Student: The target is a bacterial DUF4367 domain-containing protein: MKSVRLFFWGLGVGLLGIGIGTISAQAEPAPLFAPILPEIREKLPQGLQMRLPATLPERPETLYPFVKANDRGLQVYLAIDAECDRPSCSVGGASVFTQTGFASWQRKLENAEAIALPNGIQGYYLKLGEGEDADHYVIWQQDGAGYVIGTDSRNTERQELVQIAASMVSEPPIR

The starting minibinder is: MTIKERYLERFDEIYAKAEKDADDPDVRAAIALLRELKKMLEEEDDDDALSRLRFRPDFFLSNLGLDRYLQ

A model of the two together, with the target as the first chain:
Amino acid sequence: MKSVRLFFWGLGVGLLGIGIGTISAQAEPAPLFAPILPEIREKLPQGLQMRLPATLPERPETLYPFVKANDRGLQVYLAIDAECDRPSCSVGGASVFTQTGFASWQRKLENAEAIALPNGIQGYYLKLGEGEDADHYVIWQQDGAGYVIGTDSRNTERQELVQIAASMVSEPPIR
Amino acid sequence: MTIKERYLERFDEIYAKAEKDADDPDVRAAIALLRELKKMLEEEDDDDALSRLRFRPDFFLSNLGLDRYLQ
Repeated sequence: MKSVRLFFWGLGVGLLGIGIGTISAQAEPAPLFAPILPEIREKLPQGLQMRLPATLPERPETLYPFVKANDRGLQVYLAIDAECDRPSCSVGGASVFTQTGFASWQRKLENAEAIALPNGIQGYYLKLGEGEDADHYVIWQQDGAGYVIGTDSRNTERQELVQIAASMVSEPPIR
Repeated sequence: MTIKERYLERFDEIYAKAEKDADDPDVRAAIALLRELKKMLEEEDDDDALSRLRFRPDFFLSNLGLDRYLQ
């Protein structure tokens, strides 16, 4: 009978990569987020890693990001006015949560549509509201954290929002 | 009932129920932000402004965990 030296012998090849972690690429979020990256790093709850999209749907308005954070999570909102940091001027956002902070979104998953995201992650698509006034969200968990992105459904198609979420799953988090 | 009126009614329900948890600092901070949102919403003259280009309060309510007080 042939030897037992099949593919299992390949498992003994360790990484050559002393120092490989020092070569890791940083996440490259869309340029509009650049002004708030220091604030994200400062306010991000211990143990969480923020993810931001590398590209955004093209919009006629200039968008201005702002940060809200507490012990349970961090949210980046997109305002249509540089001087506004209120919900009334936001058109969308991205959030990361501790498991405790994610509880409200977790309860909504029973009413959400399951979708596949990269790296074997199961995500969820959810609409809140009706018709053209609805907002829609992609929701997932990754590396012990909960993530949500959302925007109005008038200006961003479902598949476009899902692709944005997929890129966030695949890219390194903000360091 | 307009969208604005529905959100104001939800905010009032949250206030009534969350007051019992007001010794939790996270609940206090969330109620304070909700009070600011309510004031801003009350100052809006047109429900269409709330529905056309602005992100609806559902994202904020869920991010703050306040929707747990709604039935």

Tutor: Nothing here has been assayed; the structures and all effects on binding are a model's predictions.

Student: What does Phe60Ile/Asn63Lys do in the binder's third helix?

Tutor: It is predicted to weaken binding, and the candidate cannot be placed reliably. Originally, binder Phe60 rests on target Pro87, while binder Asn63 hydrogen-bonds to target Tyr77 and Trp105 and lies against Gln75 and Phe97. Losing either the ring or the compact amide could be responsible.

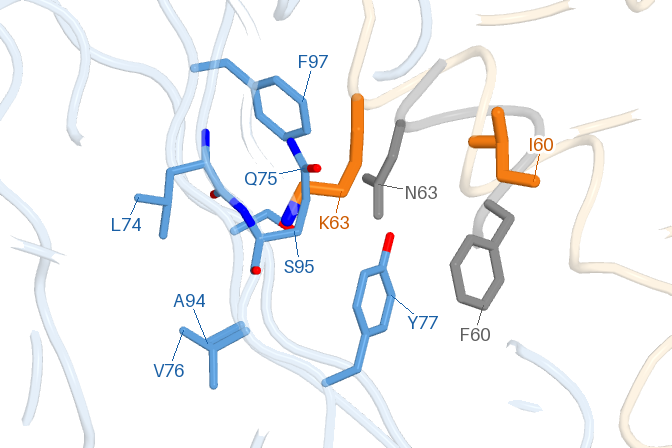
Phe60Ile/Asn63Lys is overlaid on the earlier pose near target Gln75, Tyr77 and Phe97, with old side chains gray, new ones orange and target residues blue. Only one of the repeated predictions is pictured each time, with dashes for its possible hydrogen bonds; only those that persist from model to model count as bonds in the text.

Student: And Leu37Met/Met40Leu/Arg68Asp?

Tutor: Predicted binding weakens sharply, with no dependable pose. In the binder's second helix, Met40 lies against target Arg86 and Leu37 has no lasting contact; in its fourth, Arg68 grazes target Arg107. The reshaped side chains and the charge reversal cannot be judged separately.

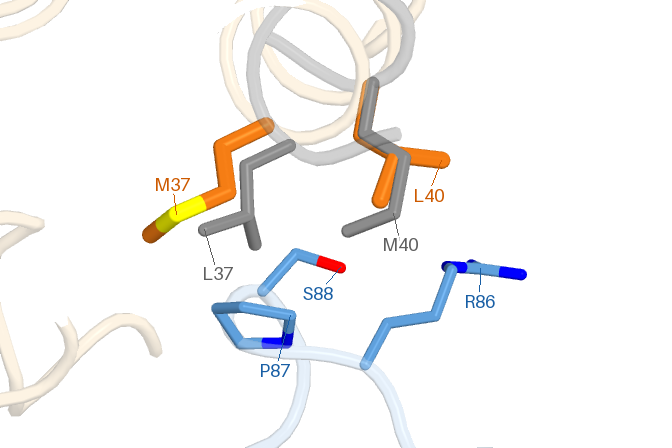
Leu37Met and Met40Leu are shown with target Arg86, Pro87 and Ser88.

Student: What about Phe60Gln alone?

Tutor: That is predicted to weaken binding greatly. With a polar amide replacing the binder ring that covers target Pro87, no clear pose emerges. Aromatic faces pair well with proline rings, so that nonpolar contact probably matters.

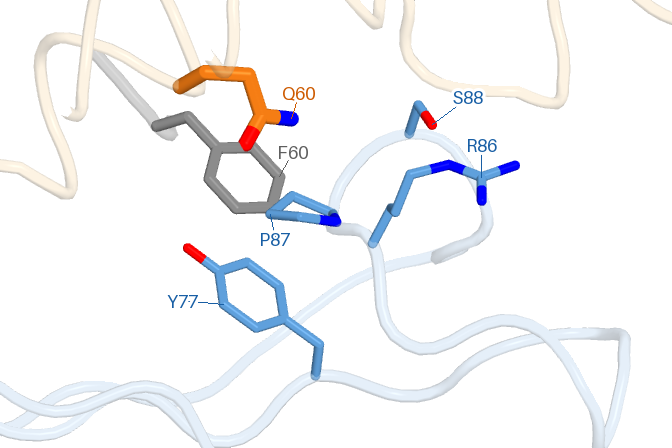
Phe60Gln is shown with target Tyr77, Arg86, Pro87 and Ser88.

Student: How does Arg52Gln fare?

Tutor: The model predicts far weaker binding and an uncertain placement. Binder Arg52, in the third helix, has no persistent target partner, so the contacts don't explain this.

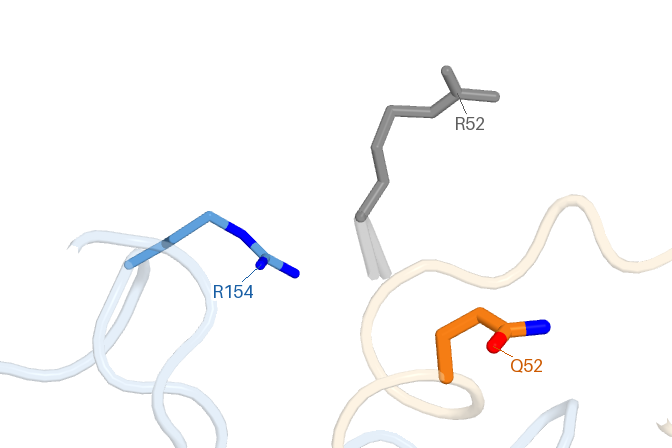
Arg52Gln is overlaid on the earlier pose near target Arg154.

Student: What happens with Asp58Tyr?

Tutor: Predicted binding is essentially unchanged. Binder Asp58, in the third helix, sits against target Leu128; tyrosine keeps that contact and reaches Gly129, while binder Leu37 picks up target Ser88. The ring seems tolerated without adding much, so the starting design remains the running best.

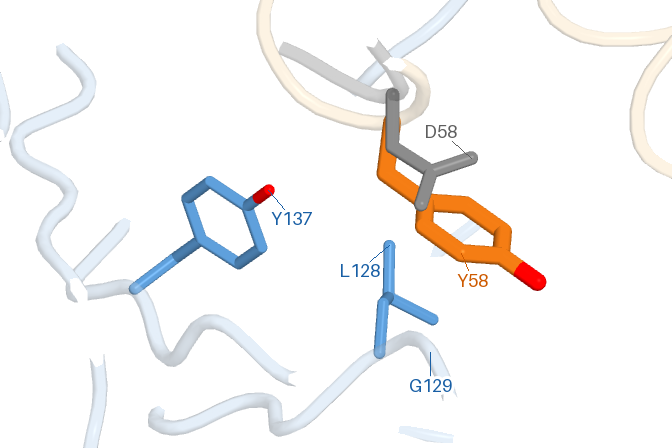
Asp58Tyr is shown with target Leu128, Gly129 and Tyr137.

Student: And Phe55Asn/Gly65Asn?

Tutor: The pair is predicted to weaken binding severely, leaving the pose unresolved. Binder Phe55 has no stable target contact, and Gly65, in the loop after the third helix, only brushes target Ser104. Contacts say little here, though the ring or glycine's backbone freedom might support the binder's shape.

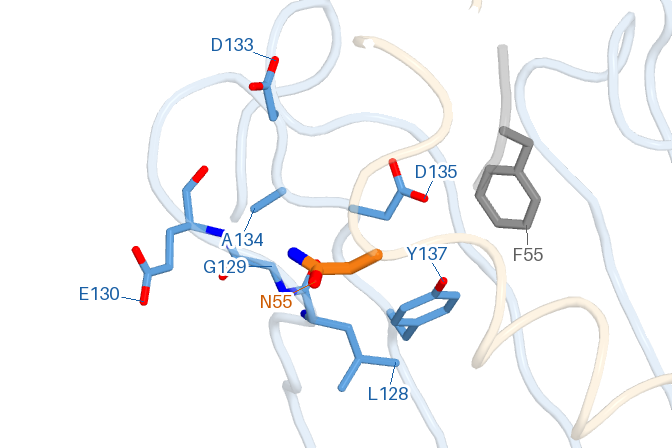
Phe55Asn is overlaid on the earlier pose near target Leu128, Asp133, Asp135 and Tyr137.

Student: What of Asp24Asn/Ser62Pro?

Tutor: Much weaker binding is predicted, without a trustworthy pose. The binder's loop residue Asp24 just grazes target Arg72, whereas its Ser62 touches target Trp105 and hydrogen-bonds to Lys108. Proline cannot make that bond and may distort the third helix, although the other edit could contribute.

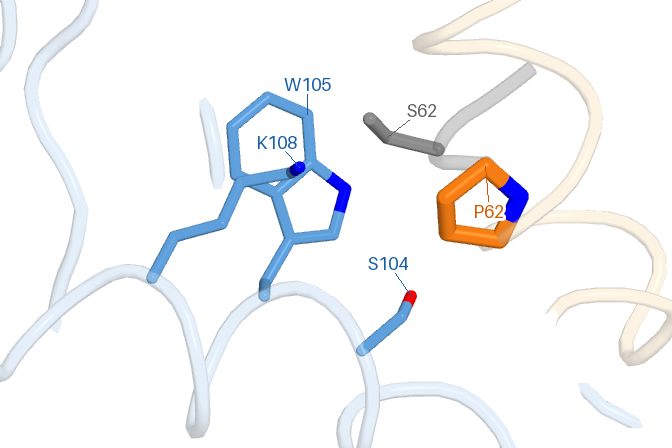
Ser62Pro is shown with target Ser104, Trp105 and Lys108.

Student: How about Ala29Glu/Arg52Leu?

Tutor: This is predicted to strengthen binding greatly, and it becomes the running best. Binder position 29, in the second helix, has no lasting target contact before or after. Binder Leu52 lightly touches target Glu61, Ile80 and Val91, where arginine had no regular partner. Target Ser88 also gains a hydrogen bond from binder Glu36 and contact with binder Leu37.

Student: Why might leucine differ from glutamine there?

Tutor: A nonpolar side chain may suit Ile80 and Val91, and the glutamine result suggests that removing the charge is not enough. Still, Ala29Glu could share the credit. Both edits carry forward.

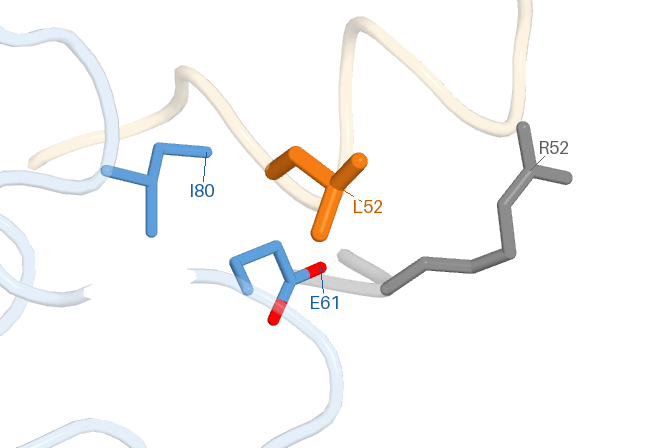
Arg52Leu is shown near target Glu61 and Ile80, with the old binder overlaid on the new pose.

Student: What does Ser51Gln/Asn63Asp do?

Tutor: It is predicted to weaken binding substantially, and the placement becomes unreliable. In the running best, binder Ser51 skims target Arg154, and binder Asn63 hydrogen-bonds to target Tyr77, Ser95 and Trp105. Aspartate has a similar shape but adds charge and cannot donate a hydrogen bond. That may upset the network, though Ser51Gln is also a suspect.

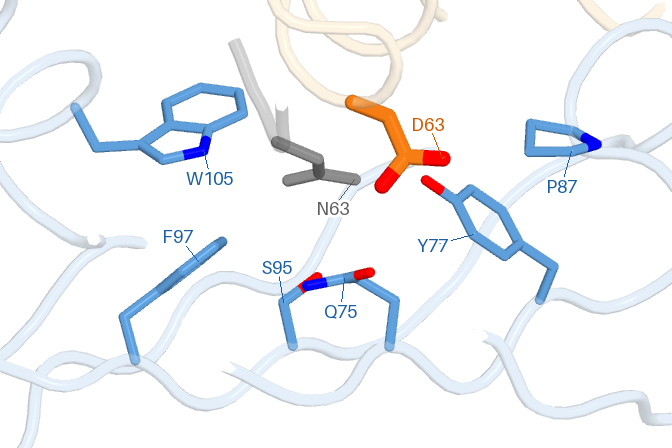
Asn63Asp is overlaid on the earlier pose near target Gln75, Tyr77, Ser95 and Trp105.

Student: And Ser62Ile?

Tutor: Binding is predicted to weaken. Binder Ile62 lies against target Ser104, Trp105 and Lys108 but loses serine's hydrogen bond to Lys108. The pose moves: binder Arg56 gains target Asp152, but binder Asp67 loses its packing against target Ser104, and salt bridges break from binder Arg6 to target Asp133 and binder Asp26 to target Arg72. A branched side chain with no polar group may fit this spot poorly.

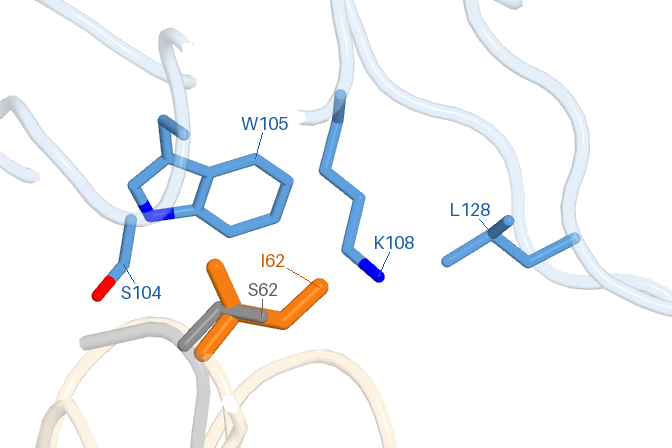
Ser62Ile is shown with target Ser104, Trp105, Lys108 and Leu128.

Student: What about Asn63Val?

Tutor: The prediction is a steep weakening of binding, with no settled pose. Valine is compact, like binder Asn63, but its side chain cannot hydrogen-bond to target Tyr77, Ser95 or Trp105. Since this edit comes alone, it suggests that the amide itself matters.

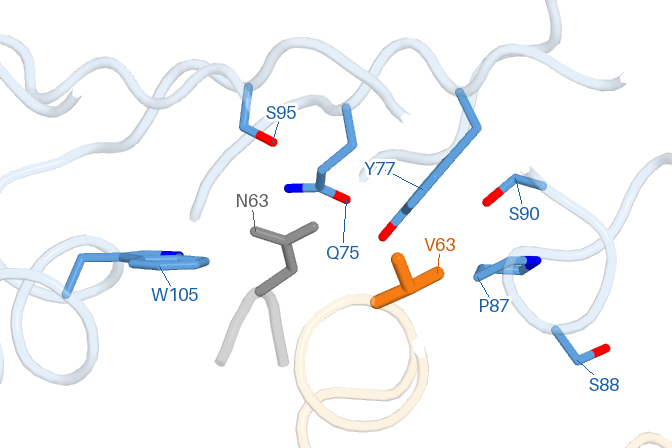
Asn63Val is overlaid on the earlier pose near target Gln75, Tyr77, Ser95 and Trp105.

Student: How does Leu33Phe/Leu66Arg fare?

Tutor: Predicted binding becomes far weaker, and the model cannot place the candidate with certainty. Binder Leu33, in the second helix, rests on target Pro87; binder Leu66, in the fourth, grazes target Ser104. The ring could crowd Pro87, or the new charge could disturb the binder's own packing.

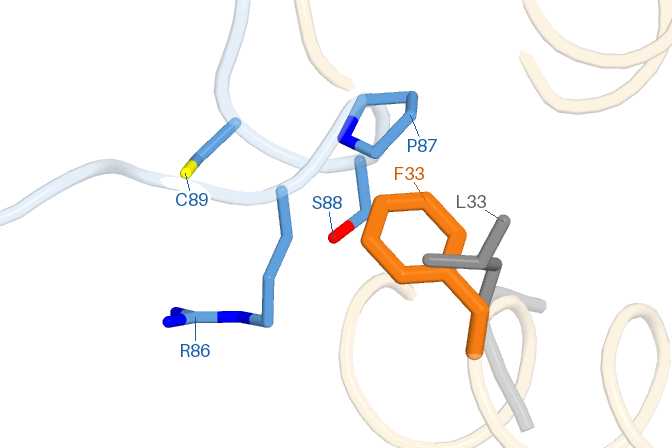
Leu33Phe is overlaid on the earlier pose near target Arg86, Pro87, Ser88 and Cys89.

Student: And Asp26Tyr/Leu53Phe?

Tutor: These edits are predicted to weaken binding. Binder position 26, in the second helix, trades a salt bridge with target Arg72 for contact with Asn70 and Arg72, while binder position 53 only brushes target Ser88 either way. The binder shifts, bringing its Arg54 against target Ile80 but separating its Arg6 from target Asp133 and its Glu36 from target Ser88. The new packing apparently does not repay the lost polar bonds.

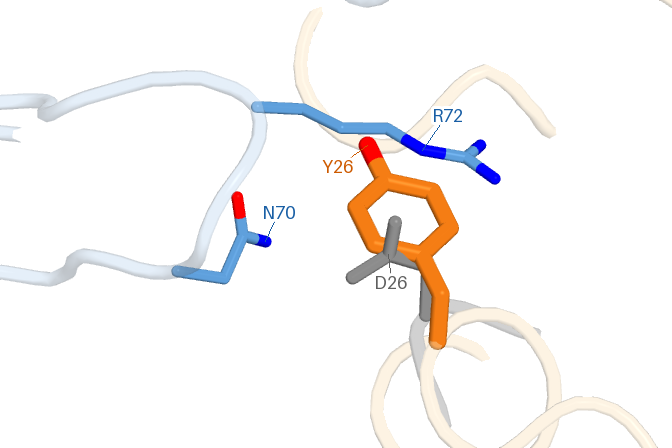
Asp26Tyr is shown near target Asn70 and Arg72, with the old binder overlaid on the new pose.

Student: What happens with Ser51Gly?

Tutor: Weaker binding is predicted. The binder loses Ser51's faint contact with target Arg154, along with Arg6's salt bridge to target Asp133. Glycine may also loosen the third helix.

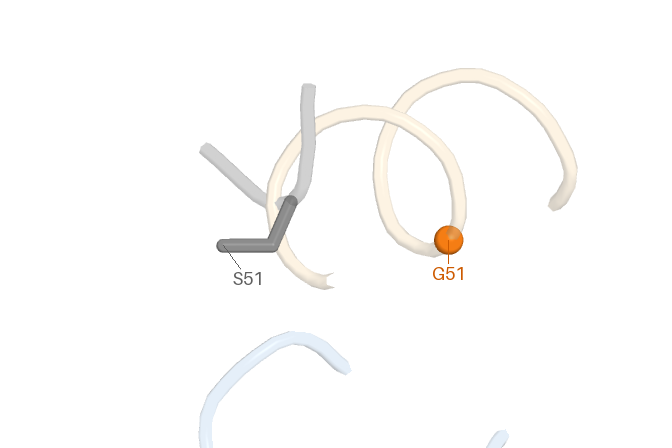
Ser51Gly is shown with the old binder overlaid on the new pose and no target residue close enough to draw.

Student: What of Asn63Tyr?

Tutor: It is predicted to weaken binding heavily, and no convincing pose remains. Tyrosine can hydrogen-bond, but its hydroxyl sits much farther out than the amide of binder Asn63. Together with the other edits here, this suggests that the site between target Gln75, Tyr77 and Trp105 needs both small size and the amide's bonding pattern.

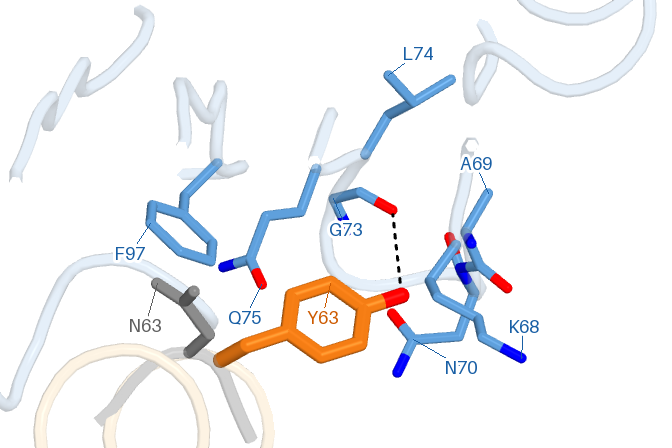
Asn63Tyr is shown with target Asn70, Leu74, Gln75 and Phe97.

Student: How about Phe55Gln/Phe59Leu/Gly65Glu?

Tutor: Binding is predicted to be much weaker, with the placement in doubt. Binder Phe59 nestles against target Tyr77, Gly92, Gly93, Trp105 and Tyr137. Glycines leave room for a flat ring, and leucine may fill that aromatic-lined space poorly. Binder Phe55 has no regular partner and Gly65 merely skims target Ser104, but an earlier candidate editing both also suffers, so Phe59Leu cannot take sole blame.

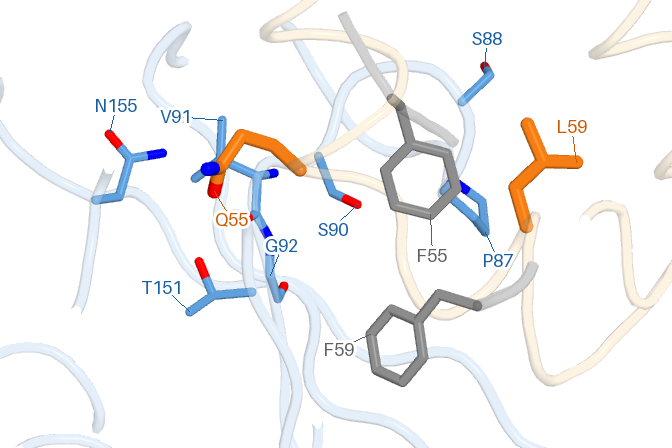
Phe55Gln and Phe59Leu are overlaid on the earlier pose near target Pro87, Val91, Gly92 and Thr151.

Student: And Leu64Met?

Tutor: This edit is predicted to strengthen binding and joins the running best. Binder position 64, ending the third helix, only grazes target Arg72 with either side chain. Elsewhere, binder Ser51 gains a hydrogen bond to target Arg154 and binder Arg54 meets target Asp133, while binder Leu37 leaves target Ser88. The local contacts don't explain the gain; flexible methionine may let the helix settle differently.

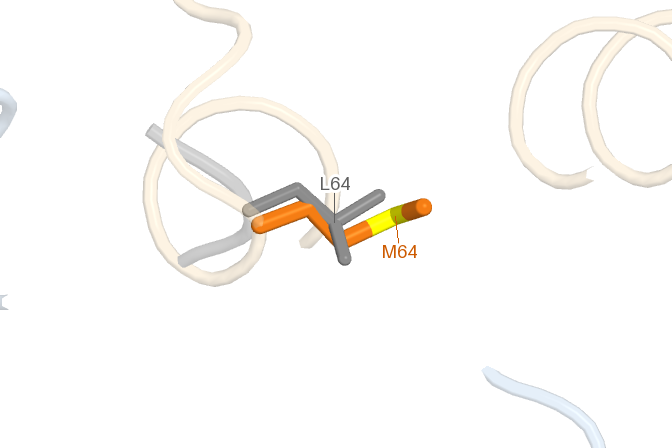
Leu64Met is shown with no target residue close enough to draw.

Student: What does Ile3Lys/Asp58Asn/Ser62Tyr do?

Tutor: The model predicts stronger binding, so all three edits are kept. Binder Lys3, in the first helix, brushes target Asp133, where isoleucine had no lasting contact. Binder Asn58 keeps target Leu128 and adds a hydrogen bond to Asp135, plausibly because a neutral donor suits that acid better than another acid does. Binder Tyr62 gives up the hydrogen bond to target Lys108 but spreads across Ser104, Trp105, Lys108 and Leu128; its flat ring may fit where branched isoleucine does not.

Binder Leu37 also regains target Ser88 and binder Leu52 meets target Asp152, while binder Ser51 loses its bond to target Arg154. No single edit can be credited.

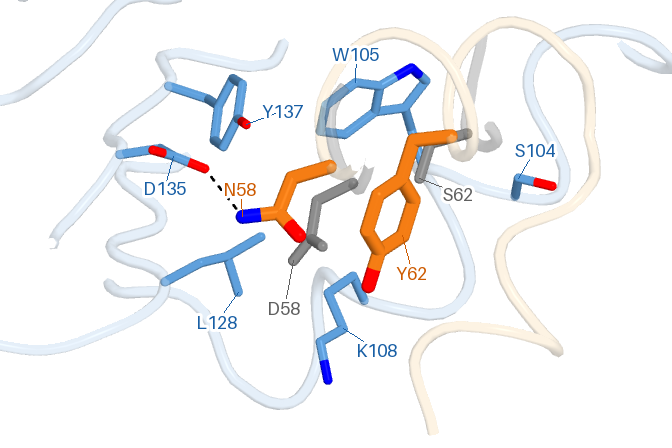
Asp58Asn and Ser62Tyr are shown with target Trp105, Lys108, Leu128 and Asp135.

Student: Which design is best overall?

Tutor: That last candidate, carrying Ile3Lys/Ala29Glu/Arg52Leu/Asp58Asn/Ser62Tyr/Leu64Met. It is predicted to bind far more strongly than the start, and the model is confident of its interface.

Its sequence is: MTKKERYLERFDEIYAKAEKDADDPDVREAIALLRELKKMLEEEDDDDALSLLRFRPNFFLYNMGLDRYLQ

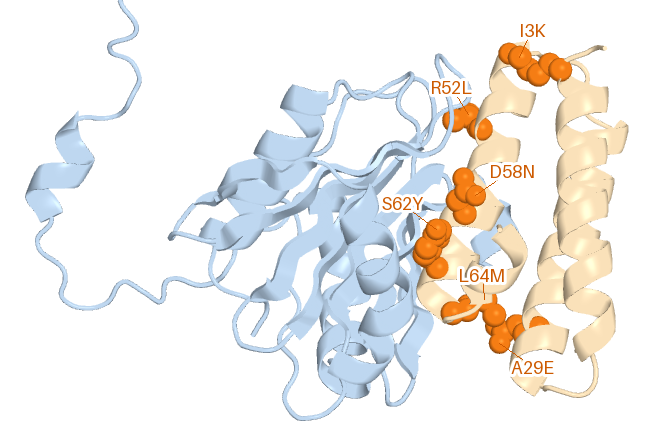
The final complex is shown with the target pale blue, the binder pale orange and the side chains that differ from the start as orange spheres.

Student: So what does this target want from a binder?

Tutor: The predictions favor a third helix with aromatic rings around a precisely placed amide. Binder Phe59 covers target Gly92 and Gly93 among aromatic neighbors, binder Phe60 meets target Tyr77 and Pro87, and binder Asn63 bonds to target Tyr77, Ser95 and Trp105. Single edits support Phe60 and Asn63 most directly. With less certainty, the predictions favor binder Leu52 and Phe55, both now against target Val91, a neutral donor at binder 58 facing target Asp135, and a flat ring at binder 62 against target Trp105.

Around these, binder Leu33 and Leu37 cover the target's Pro87–Ser88 patch, and binder Arg56 bonds to the backbone of target Ser88 and Ser90. Acids at binder 36, 48 and 67 pair with target Arg86, Arg154 and Arg107, respectively.

In the binder, the predictions argue against replacing Asn63 or Phe60, and against glutamine at 52, glycine at 51, and isoleucine or probably proline at 62. They also advise care with residues that seem idle, since edits there can change predicted binding greatly.